# Designing a minibinder for a bacterial AMP-activated protein kinase glycogen-binding domain-containing protein

Target sequence: MAETPQKPKKVRFEYPVPAGEVLLVGDFTQWESVVIKLKRGRKTAWQVDVSLSPGRYEYRFIVDGTWTDDPACDSRSPNEFGGVNCVRVVT

Starting minibinder: GEYVRLSPARTIEIRAAAVRQRGVKAEAPLEALEAFARSESPSEQSREEVLRRAEEIRRSIRRHGSPEFAERIYNNLREAIEEAFSR

Modelled complex:
């Protein structure tokens, strides 16, 4: 909104399982053709930092072409498609 | 994090995978779209024919009882198909 917006924060997403490609999709990519690619980290299998304002975001991974839950997410929300999305709350 | 725009082919592939993971019965149009996505010569099929396959998937998803998913998938497929033919 037009009021003083909260400052975006660096939010880390990780996928600690071996894979060839890991993509992040969700509210912040509008669930469209634009995605966020994770990169291989030194200590974790895959990671990416995303700049997000405080708020509630639903998301999933696409791992080697397969839509996959984030195995580390604590909160899930039913989606309109009969499944669930992972939820990240940024405070 | 770097935002990346997927190619039309890649977009079609991941959307078809989403439909398959939901158990929607649409094998023929899914196979047709997946083959279109793998083709290096998309003009071998007409735009109208490929869009008809996307419409078949929308109808199958709606029959499965997921109308909002159907429209989201269809819109994404249509946009990718149109982009593929506009190049």
């Amino acid at each position: 909104m037009a009021e003083t917006p909260q400052k975006p924060k660096k939010v880390r997403f990780e996928y600690p399982v071996p894979a060839g490609e890991v993509l992040l999709v969700g509210d912040f990519t509008q669930w469209e053709s634009v995605v966020i690619k994770l990169k291989r980290g030194r200590k974790t299998a895959w990671q990416v930092d995303v700049s997000l304002s405080p708020g509630r975001y639903e998301y999933r991974f696409i791992v080697d072409g397969t839509w996959t839950d984030d195995p580390a997410c604590d909160s899930r929300s039913p989606n309109e498609f009969g499944g669930v999305n992972c939820v990240r709350v940024v405070t | 994090g770097e935002y990346v725009r997927l190619s039309p082919a890649r977009t079609i592939e991941i959307r078809a995978a989403a439909v398959r993971q939901r158990g929607v019965k649409a094998e023929a149009p899914l196979e047709a779209l997946e083959a279109f996505a793998r083709s290096e010569s998309p003009s071998e099929q007409s735009r109208e024919e490929v869009l008809r396959r996307a419409e078949e998937i929308r109808r199958s998803i709606r029959r499965h009882g997921s109308p909002e998913f159907a429209e989201r998938i269809y819109n994404n497929l249509r946009e990718a198909i149109e982009e593929a033919f506009s190049r």

All structures and changes in binding described here came from prediction, not from measurement.

## Helix 1 and the N-terminal loop

Round 1 changed the binder's first helix: I to V at position 14, Q to M at position 21 and R to E at position 22. The result was a large predicted loss. The original residues had lain against target I62, W67 and F81, with hydrogen bonds to the backbone of the last two. The variant could not be placed reliably, so no single mutation could be blamed.

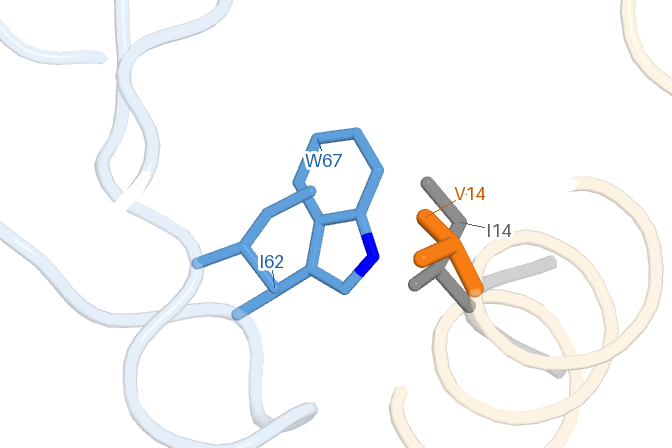
I to V at position 14 near target I62 and W67, with the old side chain gray, the new one orange and target residues blue. Dashes in these pictures mark polar contacts in a single prediction; the discussion ignores those that don't recur across predictions.

Round 2 tried R to L at position 5, and it came out far behind in the prediction. The arginine had rested against target V34, a seemingly reasonable partner for leucine, yet the model found no convincing complex. That contact did not explain the loss.

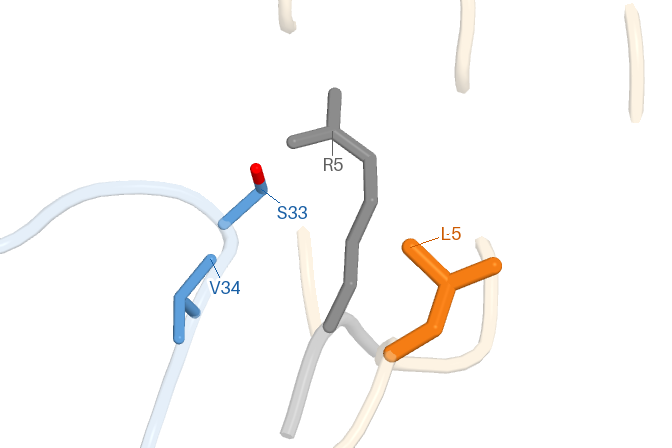
R to L at position 5, beside target S33 and V34.

In round 3, R to N at position 15 left predicted binding about level. Arginine had hydrogen-bonded to the backbone of target W31 and E32; asparagine kept the E32 bond and lay against that residue. Binder N76 gained a hydrogen bond to target S33, while those to target W67 disappeared, perhaps an even trade. The starting design stayed.

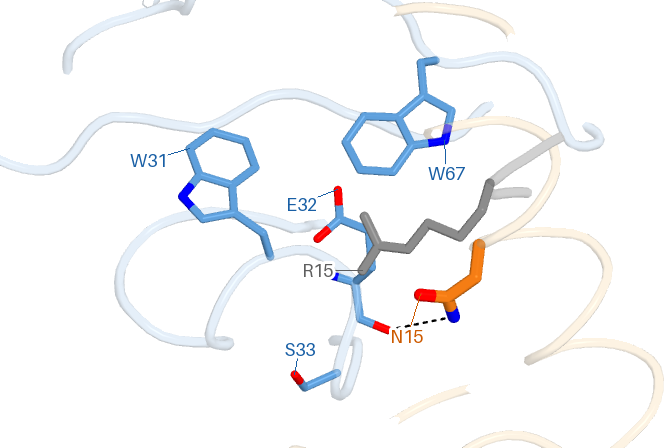
R to N at position 15, with target W31, E32, S33 and W67.

Round 4 paired V to E at position 4 with F to V at position 69, for a large predicted loss. Binder V4 had paired its backbone with target V35 and touched K37, while binder F69 met target F81. With no dependable structure, I could only suspect that glutamate suited the strand-like pairing less well, or that valine was too short to replace the ring.

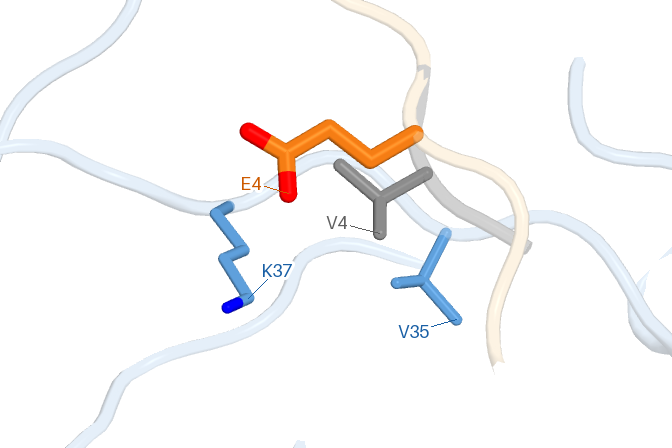
V to E at position 4, near target V35 and K37.

## Around target E32 and F81

Round 5 combined R to N at position 15, V to I at position 24 and E to R at position 79. It came out ahead in the prediction and became the best design so far. Binder N15 again hydrogen-bonded to the backbone of target E32, binder A18 and I73 closed around that residue, and binder Y3 reached target F28. An unfavorable approach between binder E68 and target E80 also vanished. Because N15 alone had been neutral, the other mutations probably mattered, although I24 only grazed target F81 and R79 had no consistent partner.

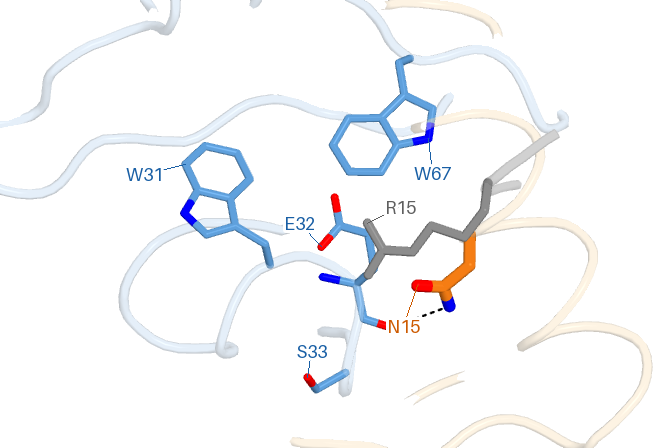
R to N at position 15, shown with target W31, E32, S33 and W67.

Round 6 made one mutation in helix 4, R to K at position 72, and fell far behind in the prediction. The arginine had lain against target W31 and formed a salt bridge with E32. Lysine kept the charge but gave no trustworthy complex, suggesting that the flat guanidinium group, with its reach and multiple hydrogen-bond donors, was needed.

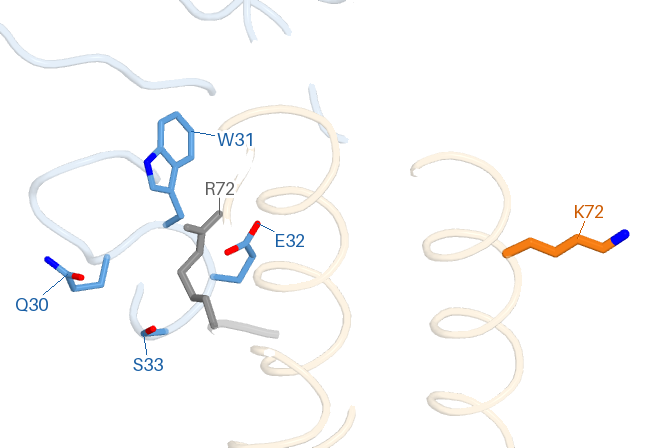
R to K at position 72, overlaid on the earlier pose, with target Q30, W31, E32 and S33.

Round 7 brought I to Q at position 14, N to E at position 15 and F to M at position 69. A large predicted loss followed. Binder Q14 still met target I62 and M69 still met target F81, but E15 lost its hold on target E32, as did binder A18, R72 and I73. Repulsion between the two glutamates was a plausible cause.

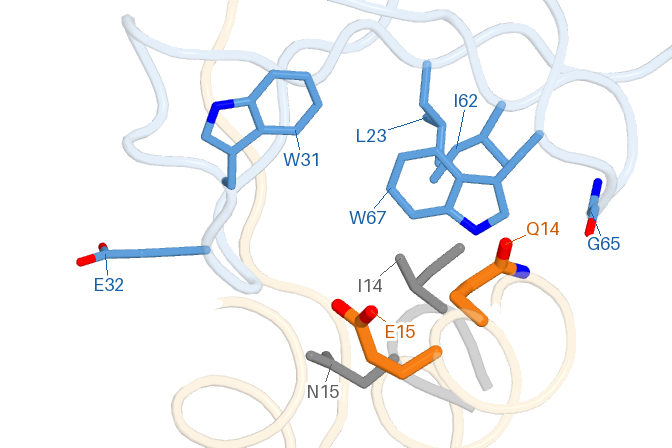
I to Q at position 14 and N to E at position 15, with target W31, E32, I62, G65 and W67.

In round 8, L to K at position 6, R to I at position 22 and F to L at position 69 together produced a large predicted loss. Binder L6 had covered target V35, and the other two had flanked target F81. No reliable arrangement emerged, though a charge against valine and reduced coverage of the ring could each have cost something.

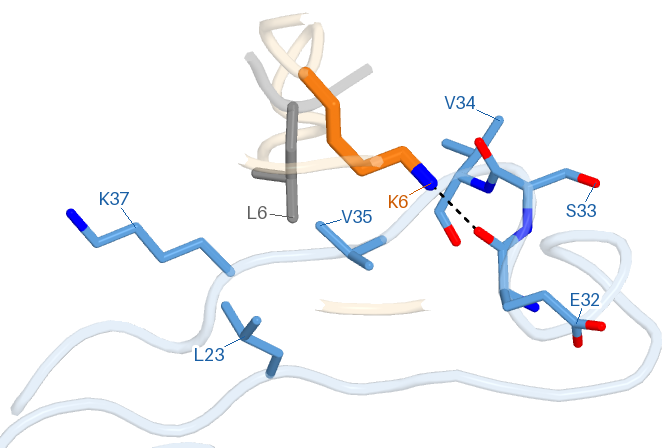
L to K at position 6, near target L23, S33, V34 and V35.

## The interface rim and the surrounding scaffold

Round 9, E to R at position 44, gave a predicted gain and was carried forward. Neither side chain in this binder loop made lasting contact with the target, so the contacts offered no explanation. An effect on overall charge or on the binder's fold was possible.

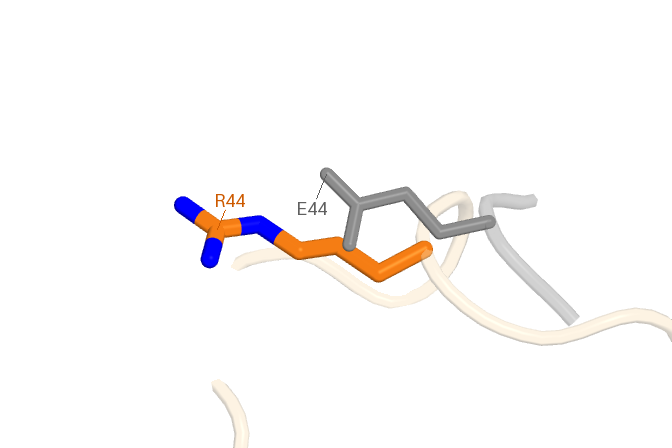
E to R at position 44, with no target residue near enough to draw.

Round 10 introduced V to I at position 4, R to N at position 10 and F to R at position 69, and landed far behind in the prediction. The old residues had supplied backbone pairing with target V35, a salt bridge to E21 and contact with F81. The new pose was too uncertain to read, but asparagine could not have preserved the salt bridge.

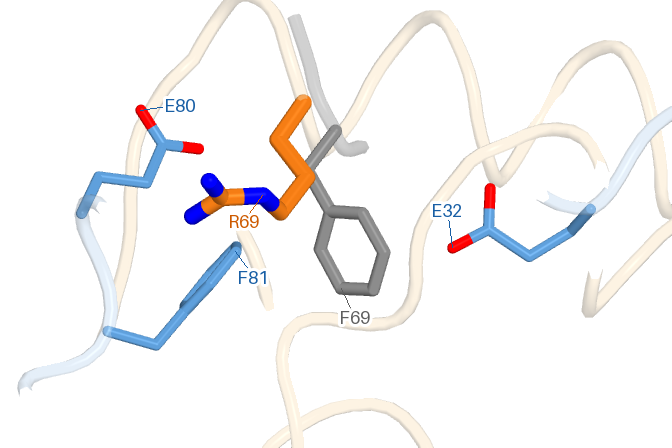
F to R at position 69, overlaid on the earlier pose, with target E32, E80 and F81.

Round 11 tested Q to D at position 21, S to I at position 60 and S to G at position 66. The prediction put it ahead, making it the best design so far. Binder D21 retained the glutamine's contact with target W67 and added a salt bridge to target R60. Binder G66 only brushed target F81, where serine had rested, but binder I24 and H64 now met that ring. Binder I60, like the serine before it, had no stable partner. The new charge pair and the repacking were both plausible contributors.

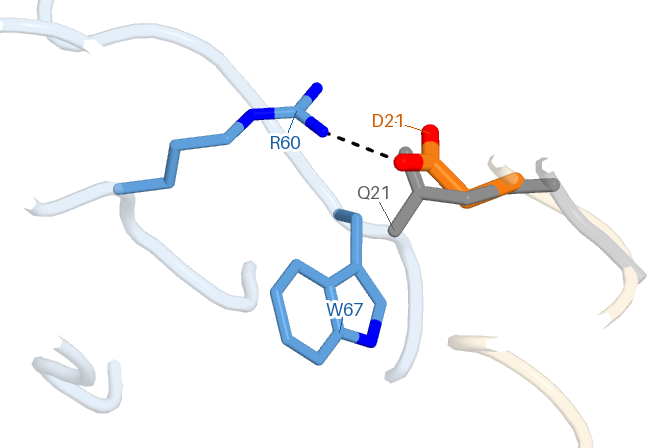
Q to D at position 21, with target R60 and W67.

Round 12 changed N to Q at position 15, R to H at position 72 and I to H at position 73. The predicted loss was large. All three original residues had engaged target E32, and no replacement held a steady contact with the target. Binder Y3 also left target F28, and binder H64 left target F81, suggesting that the disturbance had spread.

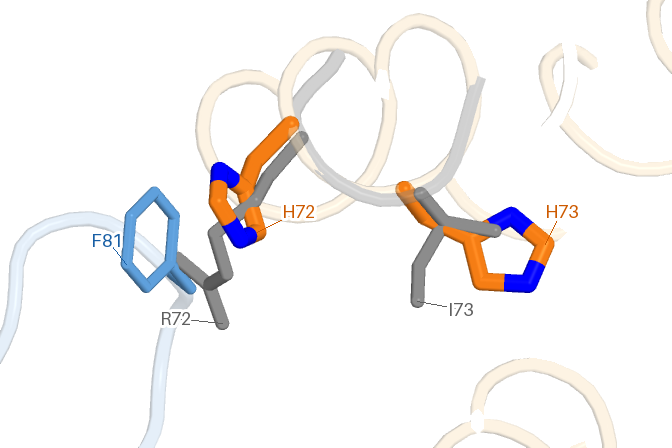
R to H at position 72 and I to H at position 73, with the old binder overlaid on the new pose and target F81 drawn.

Round 13 joined S to G at position 39 with I to V at position 57, for a predicted gain, and both were kept. These positions, in a binder loop and helix 3, had no persistent target contacts before or after. Any benefit was presumably indirect.

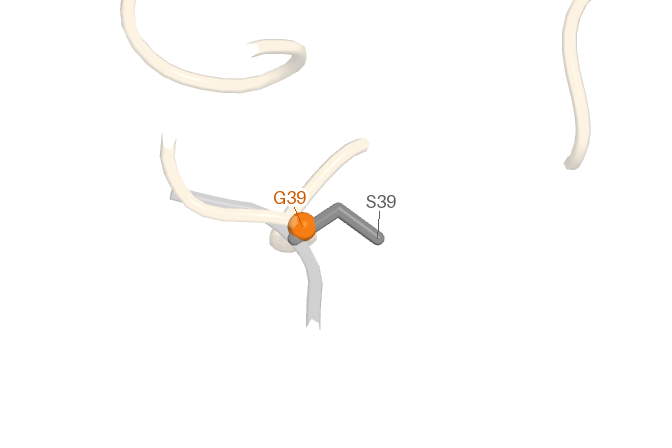
S to G at position 39, with no target residue close enough to show.

## The hydrophobic patches and their polar neighbors

Round 14 applied I to L at position 14, N to I at position 15 and P to A at position 67, and came out far behind in the prediction. Binder L14 kept target I62 but lost E32, I15 still touched target E32, and A67 gained a backbone hydrogen bond to target E80. Binder A18 and I73 lost target E32, and so did R22, which by then had formed a salt bridge with it. New contacts elsewhere apparently did not compensate.

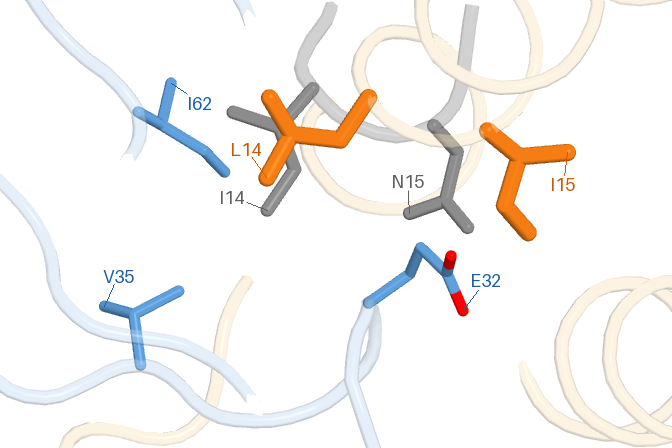
I to L at position 14 and N to I at position 15, with target E32, V35 and I62.

In round 15 the mutations were Y to F at position 3, I to Y at position 14 and R to Y at position 22, and the outcome was a large predicted loss. Binder F3 kept the tyrosine's contacts with target F28, T29, V34 and I36. Binder Y14 spread onto target L23 and G65, and Y22 lay against target N79 and F81, but both gave up target E32. Losing that contact and salt bridge may have outweighed the extra aromatic surface.

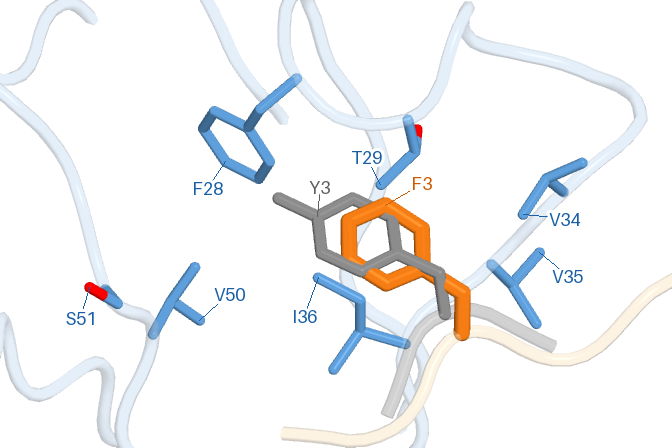
Y to F at position 3, among target F28, T29, V34 and I36.

Round 16, A to Q at position 18 with F to T at position 69, also finished far behind in the prediction. Binder Q18 hydrogen-bonded to target E32 and T69 to target E80, while they kept their respective contacts with W67 and F81. However, the salt bridge from binder R22 to target E32 disappeared, possibly displaced by the longer side chain at 18.

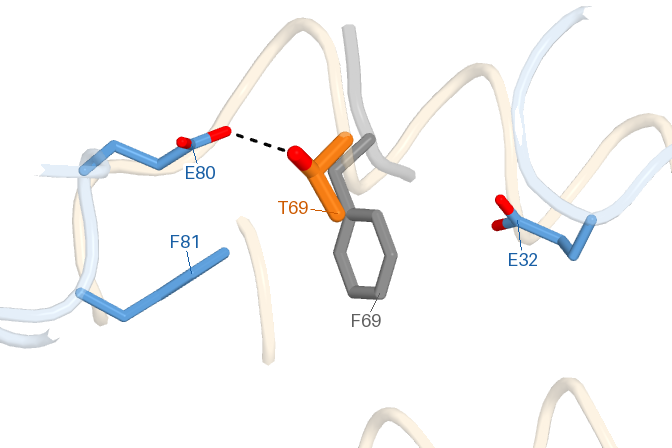
F to T at position 69, with target E32, E80 and F81.

Round 17 made E to L at position 2, Y to R at position 3 and L to D at position 6. It brought a large predicted loss. Binder E2 had only skimmed the target, but Y3 and L6 had covered the largely nonpolar patch around target F28, V34, V35 and I36. No credible complex was found; charges on that patch were a likely problem.

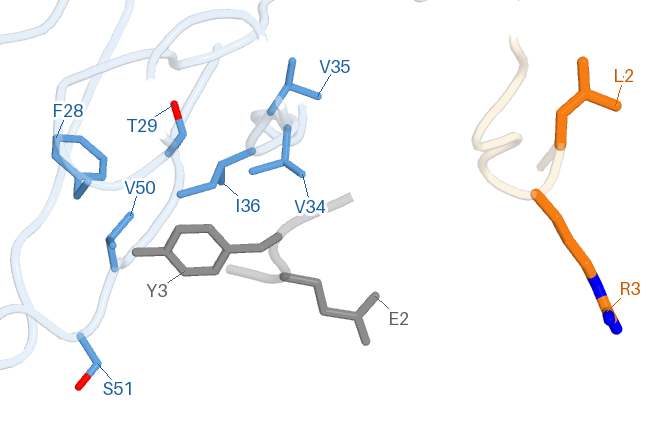
Y to R at position 3 and E to L at position 2, overlaid on the earlier pose, with target F28, T29, V34, V35 and I36.

Round 18 tried R to Q at position 5, F to Y at position 69 and I to V at position 73, and came out behind in the prediction. Position 5 remained in light contact with target S33 and V34, and binder Y69 still met target F81. The shorter V73 scarcely reached target E32, which may have loosened the fit.

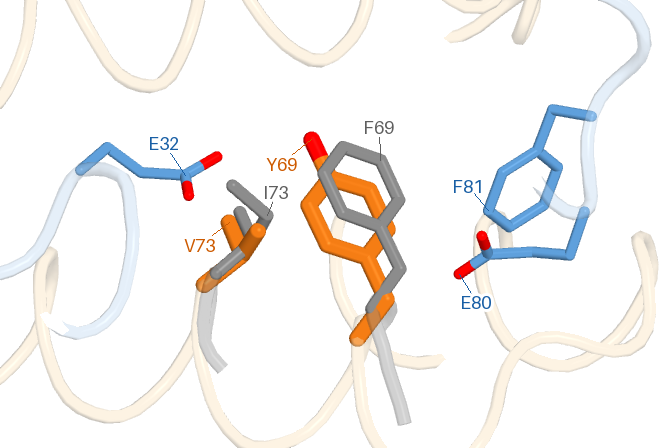
F to Y at position 69 and I to V at position 73, with target E32, E80 and F81.

Round 19 combined I to L at position 14, A to L at position 17 and F to M at position 69, giving a predicted loss. Binder L17 met target W67 more fully than alanine had, and M69 kept target F81. Binder L14 retained target E32 and I62 but lost the backbone hydrogen bond to W67. These small shifts did not single out a cause.

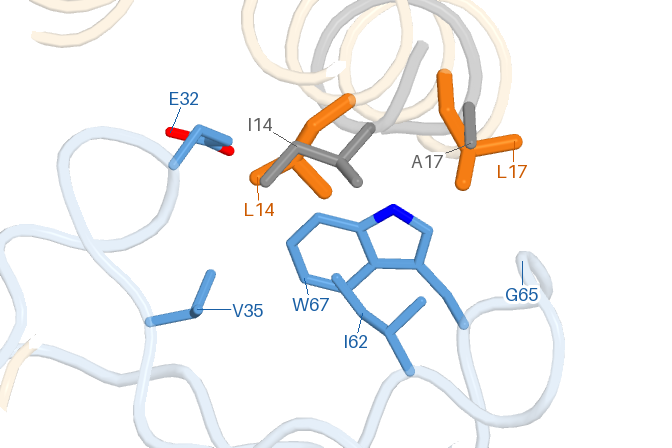
I to L at position 14 and A to L at position 17, with target E32, I62, G65 and W67.

## What the target wants from a binder

The best design overall was the one from round 13, carrying the mutations of rounds 5, 9, 11 and 13. It came out far ahead of the start in the prediction, with a confidently modelled interface.

Final minibinder: GEYVRLSPARTIEINAAAVRDRGIKAEAPLEALEAFARGESPSRQSREEVLRRAEEVRRIIRRHGGPEFAERIYNNLRRAIEEAFSR

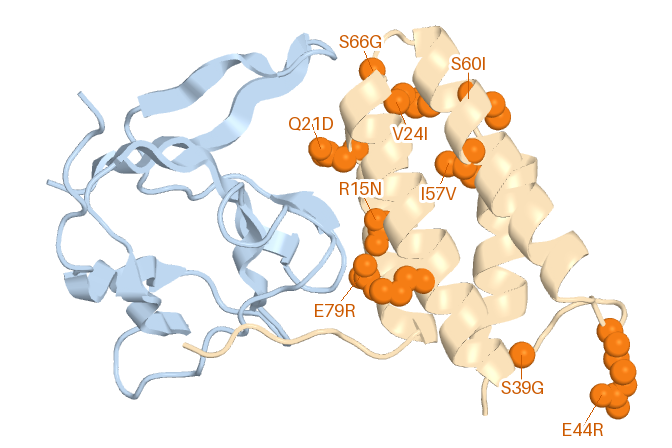
The final complex, with the target pale blue, the binder pale orange and side chains that differ from the start as orange spheres.

The predictions favored an N-terminal binder loop whose G1 and V4 paired with the backbone of target D49 and V35, while aromatic Y3 and aliphatic L6 covered the nonpolar patch. They also favored keeping binder R5, for reasons its contacts did not reveal.

Target E32 was best enclosed by binder I14, a compact N15, a small A18 and I73, with salt bridges from R22 and R72. Even lysine did not substitute at 72. Binder R10 and D21 complemented target E21 and R60, and binder N76 and R79 hydrogen-bonded to target S33. Binder I14 also met target I62, A18 and D21 met target W67, and R22, I24, H64 and F69 surrounded target F81.

The predictions argued against charges at binder positions 3 and 6, an acid at 15, and extra hydrogen bonds or bulk gained at the expense of the contacts with target E32. Every variant replacing binder I14 or F69 fell behind, so keeping both was favored, although neither was ever mutated alone.